# Redesigning a minibinder against a Methylobacterium lysozyme

The target was a lysozyme from an unclassified Methylobacterium. Its site comprised the largely nonpolar N-terminal helix, a second helix bearing charged residues, and an adjoining loop.

Target sequence: MAGTAFALLCCTTITGFEGMRTTAYRDSIGVPTVCIGETKGVRMGQRFSVAECQAMLVKRLGEDYAPAIERCVTRPMGDDFYVAALSLSYNIGTGGFCRSSIVRLYNAGDRRASCNAFLLYDKAGGRVLTGLVKRRQAERALCLKGV

Starting minibinder, with 94 residues and three helices: MSYEDMSEEELEARLDEVFDRLLEKIRGVHDGDFDREEFDEAADLIDEMKELLRELFLERNPDAYERLQRFFENMLESLKKDAEESERRRRRRQ

Here is the predicted structure of the unmutated complex.
Amino acid sequence: MAGTAFALLCCTTITGFEGMRTTAYRDSIGVPTVCIGETKGVRMGQRFSVAECQAMLVKRLGEDYAPAIERCVTRPMGDDFYVAALSLSYNIGTGGFCRSSIVRLYNAGDRRASCNAFLLYDKAGGRVLTGLVKRRQAERALCLKGV
Amino acid sequence: MSYEDMSEEELEARLDEVFDRLLEKIRGVHDGDFDREEFDEAADLIDEMKELLRELFLERNPDAYERLQRFFENMLESLKKDAEESERRRRRRQ
């Protein structure tokens, strides 16, 4: 399945989690950020429309994240798992996703255990964050719809 | 329309092509000239995107298709506002 279709679908999910800010801002560690969590090439003072922000995310997911996921997930992916995987990968990075118990369990054929393993990724800086718990629960629920 | 006869691979390739064209239409819309003709062209591309996604998702995942419909409805509303703002900028320059 080509990455653009799933990137479009995933963009609706990720926007709810990441929020959207059409004017560049600095995140909690000072990194210039814009739109839906975009940091690559971002300079303070940049502005974009909502449609531009949406298109930028779709392009990022389809060109960067989807190919990486497809390289590490060795069994066919249904739509719902694919979107959940993209959403998590956007949050924790494709390297972290590909090394996760989610991928290991999915590749072993245990789809339900793979979905449940999303809940393991709820920390930043060694602390459980409520926002990550809620996001992981939503991603798990989406994953389980495809089981 | 002929999308019904296209393979999944053909539909995906066409979707990539149409999305790239849409991206070119909306690039710089926040501060460029984006008139009614450009809005109508973007809307036509969005309609084609929705038709392609319908063939890809409606039967196998109607919930996914419903989310994609809402996504493009929101994008079109955003572009309509961009076109209105561009028109206001033109009037202020006169």

All structures and outcomes here were computed predictions, not laboratory measurements. Each candidate carried edits to the parent, the best binder design up to that point.

## 1. H30D/L68F

The H30D/L68F candidate, built from the starting design, was predicted to bind neither more nor less strongly. The binder's loop residue His30 had contacted target Arg47, Phe48, Ser49 and Glu52; Asp30 merely brought a like charge near Glu52. Binder Phe68 added contact with target Thr12, possibly compensating. Neither edit was kept.

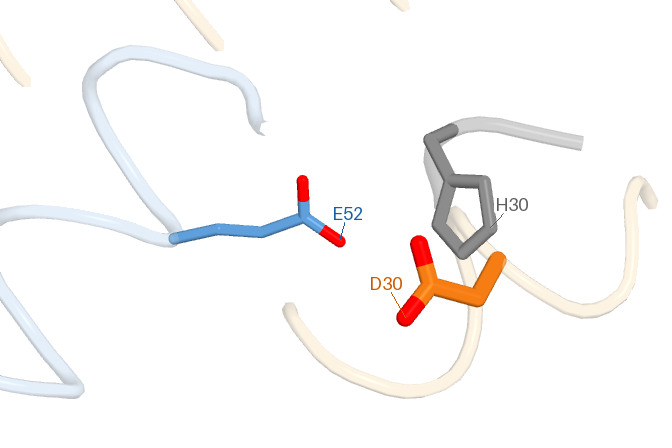
H30D near target Glu52, with the old binder overlaid on the new pose (old side chain gray, new orange, target residues blue). In every panel, a dashed line is a polar contact in that particular model; some don't hold up in repeat predictions, and the text doesn't count them.

## 2. F57Y/M75R

F57Y/M75R was expected to bind far less tightly than the parent and was dropped. Binder Tyr57 still lay against target Ala5 but lost Phe6 and Asp79. Binder Arg75 hydrogen-bonded to target Gln54 but left Ala51. Added polarity at either packing position may have been responsible.

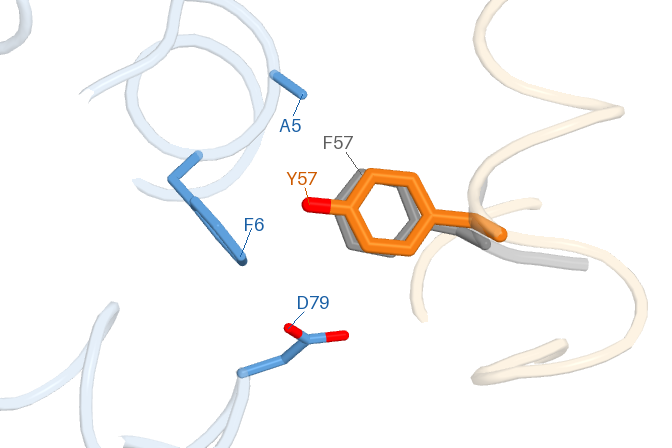
F57Y with target Ala5, Phe6 and Asp79.

## 3. R67M/M75L

With R67M/M75L, predicted binding held steady, and the parent stayed. Binder Met67 rested on target Leu9, as arginine had. Binder Leu75 lost target Gln54 but kept Ala51, the reverse of Arg75, suggesting that nonpolar contact with Ala51 mattered more.

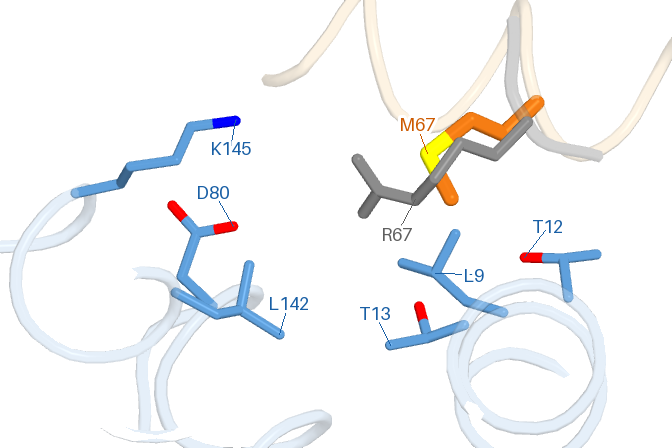
R67M among target residues including Leu9, Thr12 and Thr13.

## 4. D20L/F72Q

The D20L/F72Q candidate was modelled as a far weaker binder and discarded. It could not be placed reliably, so its contacts were unknown. In the parent, Asp20 had formed a salt bridge with target Lys59, and Phe72 had covered target Leu8, a leucine that polar glutamine would probably suit poorly.

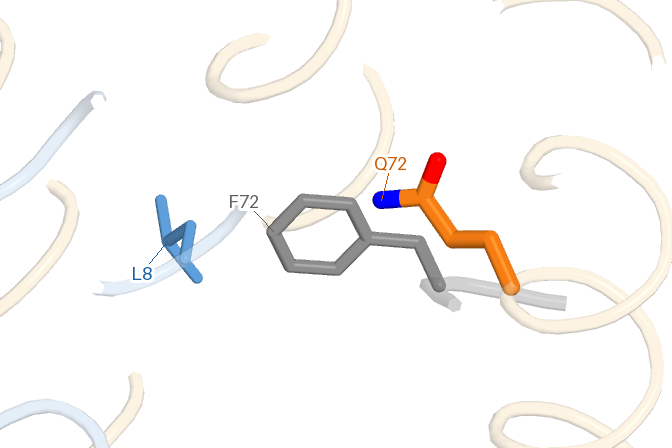
F72Q beside target Leu8, with the candidate overlaid on the parent's pose.

## 5. L79G/D82E

L79G/D82E was expected to bind much less tightly, leaving the parent in place. No dependable bound arrangement emerged. Binder Leu79 had rested on target Ala51, while binder Asp82 only grazed target Ser49. Glycine offers no side chain and tends to destabilize helices, a plausible cause, although the edits were not separated.

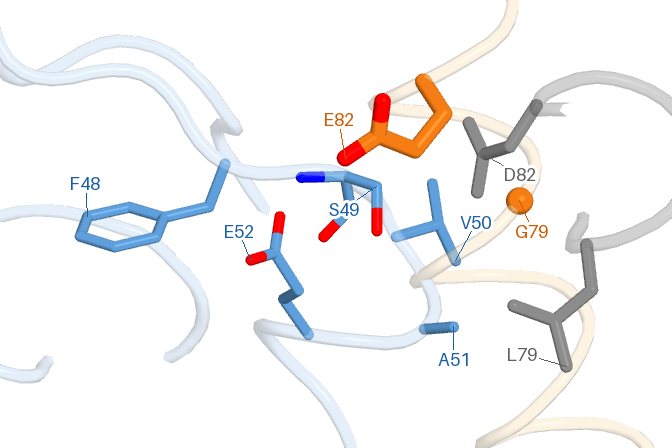
L79G/D82E overlaid on the parent's pose, near target Ser49, Val50 and Ala51.

## 6. E8A/H30Y

With E8A/H30Y, computed binding stayed about level, and neither edit was adopted. Binder Glu8 had only skimmed target Met1, so alanine gave up little. Binder Tyr30 lost target Arg47 and Ser49 but remained against Phe48 and Glu52, hydrogen-bonding to the latter through its own backbone. Another aromatic ring could apparently serve here.

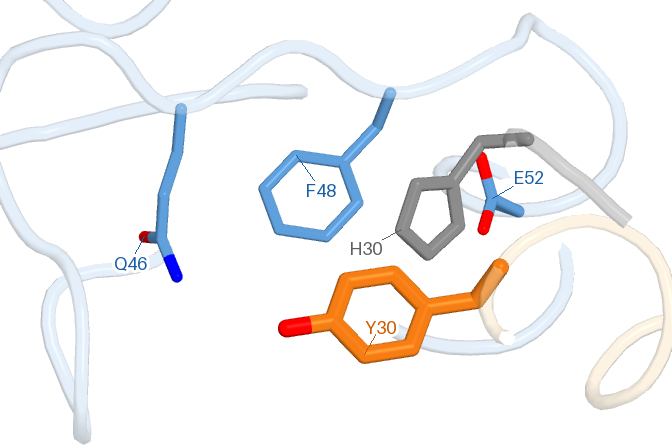
H30Y with target Gln46, Phe48 and Glu52, the old binder overlaid on the new pose.

## 7. M49Q/D63Q

The M49Q/D63Q candidate was predicted to be far weaker and was set aside, its placement uncertain. Binder Asp63 had formed a salt bridge with target Lys145, which neutral glutamine could not replace. Binder Met49 had scarcely reached target Leu8, so contacts would not readily explain any harm from that edit; it may have supported the binder's fold.

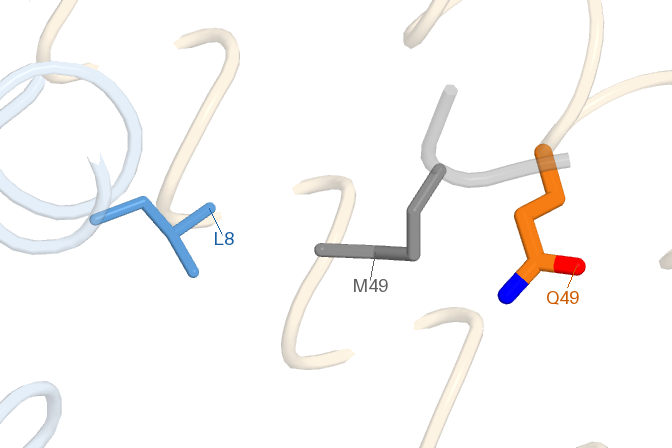
M49Q near target Leu8, with the candidate overlaid on the parent's pose.

## 8. L15G/L79T

L15G/L79T was expected to bind less tightly and was not retained. Binder Leu15 had nestled against target Thr4 and Ala5, whereas glycine made no lasting contact. Binder Thr79 only brushed target Ala51. Both edits removed nonpolar surface, and either could have contributed.

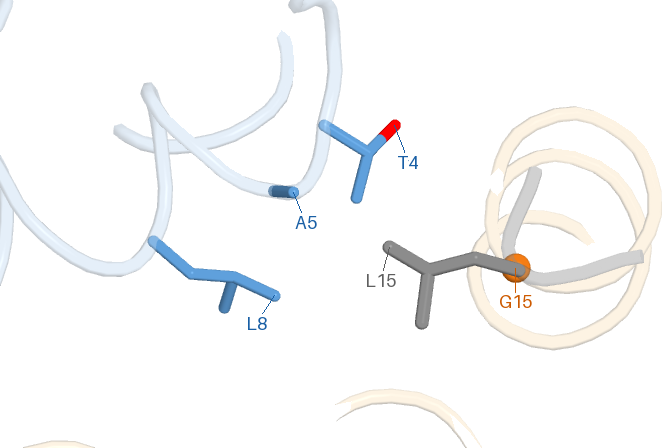
L15G with target Thr4, Ala5 and Leu8.

## 9. F71V/F72G

With F71V/F72G, predicted binding deteriorated sharply, and the parent stood. The candidate had no trustworthy position on the target. Binder Phe71 had spanned target Leu8, Cys11, Thr12 and Gln54, with its neighbour Phe72 also on Leu8. Removing both rings probably hollowed out the hydrophobic interface.

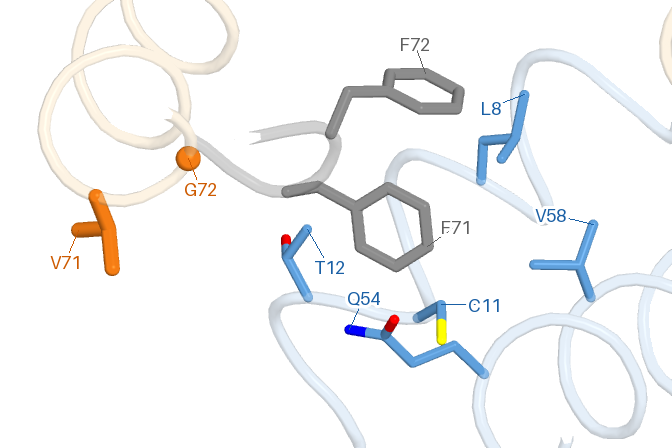
F71V/F72G overlaid on the parent's pose, near target Leu8, Cys11, Thr12 and Gln54.

## 10. D16G/I26A

The D16G/I26A candidate was modelled as neither stronger nor weaker and was not carried forward. Binder Gly16 lost aspartate's hydrogen bond to target Thr4, while binder Ala26 still reached target Ala51. New hydrogen bonds from binder Glu12 to the backbone of target Thr4 and Ala5 may have offset the loss.

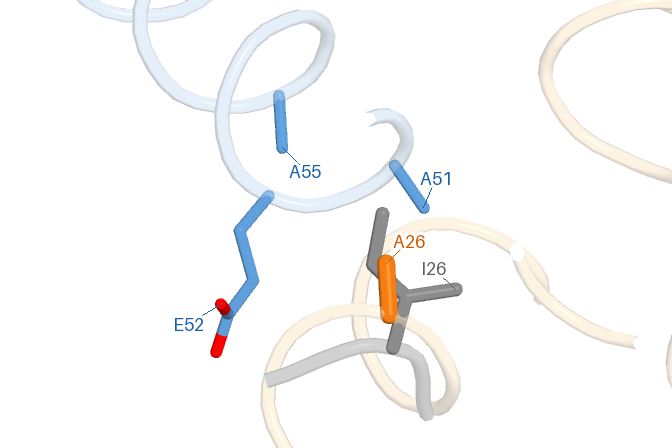
I26A with target Ala51, Glu52 and Ala55.

## 11. H30D/R67M

H30D/R67M was expected to bind less tightly than the parent and was dropped. Binder Asp30 made only glancing contact with histidine's former partners, and binder Met67 loosened from target Leu9. Each edit had been tolerated in another pairing, so small costs may have accumulated, or the earlier companion edits may have masked them.

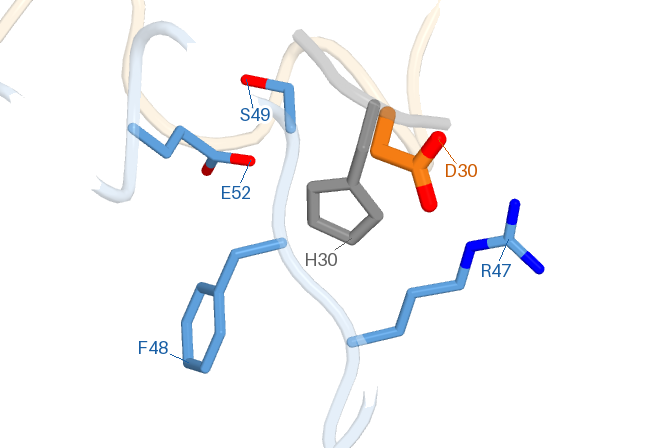
H30D with target Arg47, Phe48, Ser49 and Glu52.

## 12. E8M/D20E

With E8M/D20E, modelled binding held steady, and the parent remained. Binder Met8 found no stable partner. Binder Glu20 preserved the salt bridge to target Lys59 but approached the like charge of target Glu63, so the longer acid offered no evident advantage.

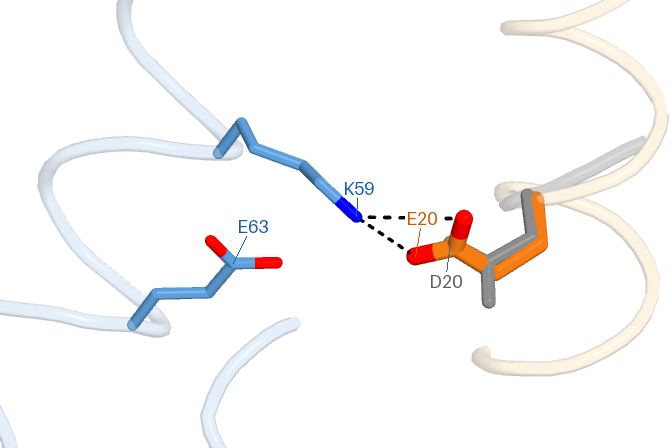
D20E with target Lys59 and Glu63.

## 13. F19L/L23M

The F19L/L23M candidate was predicted to be the stronger binder and became the parent. Binder Phe19 had contacted target Thr4, Ala55 and Val58; leucine instead bridged Leu8 and Val58. Binder position 23 shifted from target Lys59 to Ala55 and Val58, and binder Ile26 gained target Glu52 and Ala55. Together, the flexible aliphatic chains may have fitted this nonpolar patch better, even though binder Asp20 lost its salt bridge.

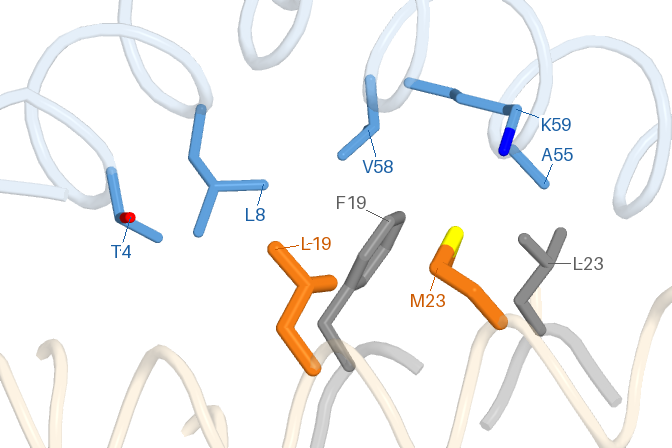
F19L/L23M with target Thr4, Leu8, Ala55, Val58 and Lys59.

## 14. F57H/D82S

F57H/D82S was expected to bind less tightly than the new parent and was discarded. In that parent, Phe57 lay against target Ala5 and Phe6, and Asp82 hydrogen-bonded to target Ser49. Neither replacement held a persistent contact. As with tyrosine, a more polar ring at binder position 57 accompanied a decline, though neither case isolated it.

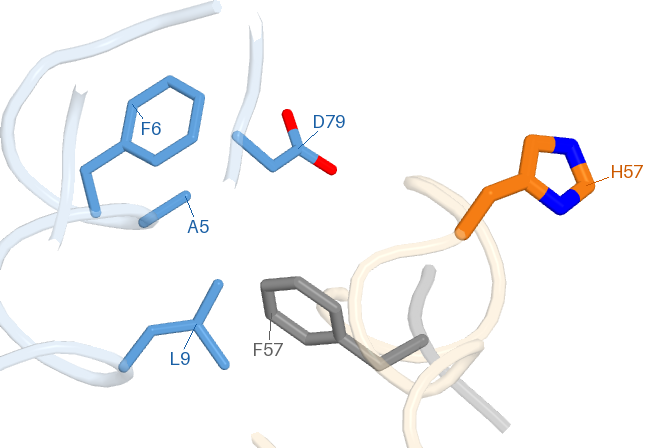
F57H with target Ala5, Phe6, Leu9 and Asp79.

## 15. E12D/S78T

With E12D/S78T, predicted binding improved over the parent, and both edits were kept. Binder Glu12 had hydrogen-bonded to the backbone of target Ala5; Asp12 engaged the backbone of Gly3, Thr4 and Ala5 while lying against Ala2 and Thr4. A helix's first turn exposes amide groups, which a short carboxylate caps well. This probably outweighed the change at binder position 78, where threonine lost serine's hydrogen bonds to the backbone of target Val50 and Ala51, but the edits were tested only together.

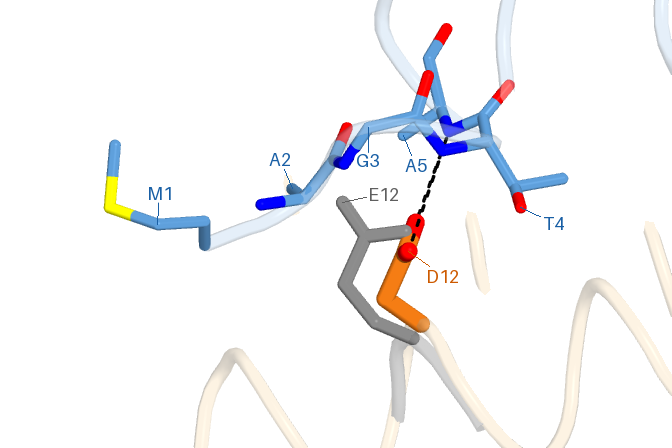
E12D with target Met1 through Ala5, the old binder overlaid on the new pose.

## The resulting design

The best predicted binder overall combined F19L/L23M with E12D/S78T.

Final sequence: MSYEDMSEEELDARLDEVLDRLMEKIRGVHDGDFDREEFDEAADLIDEMKELLRELFLERNPDAYERLQRFFENMLETLKKDAEESERRRRRRQ

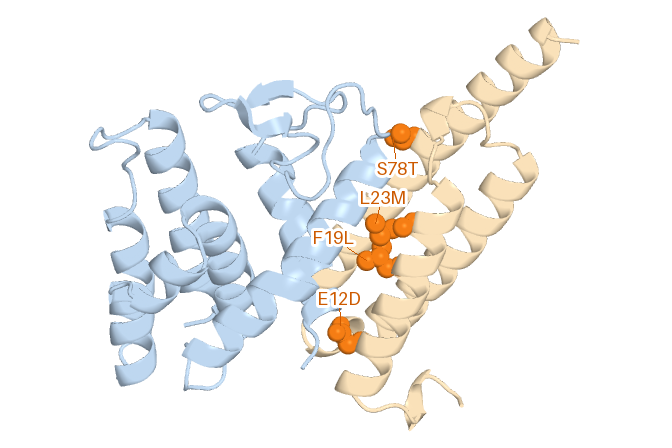
The final complex, with the target pale blue, the binder pale orange and side chains differing from the start as orange spheres.

## What the target wanted

The predictions favored a hydrophobic centre. Binder Leu15, Leu53, Phe57, Leu68, Phe71 and Phe72 covered the target's N-terminal helix around Ala5, Leu8 and Leu9. Aliphatic chains at binder positions 19, 23, 75 and 79 suited target Val58, Ala55 and Ala51.

At the rim, they favored a design with aspartate at binder position 12, capping the target helix. Binder position 30 accepted histidine or tyrosine against the target loop, and positions 8, 16 and 26 tolerated the changes tried. The salt bridge from binder Asp20 to target Lys59 appeared dispensable, although the final design recovered it.

The predictions disfavored candidates that put glycine or polar side chains at binder positions 15, 49, 57, 72, 75 or 79, as well as the H30D/R67M pairing. Because edits always came in pairs, each preference for a single position remained an inference.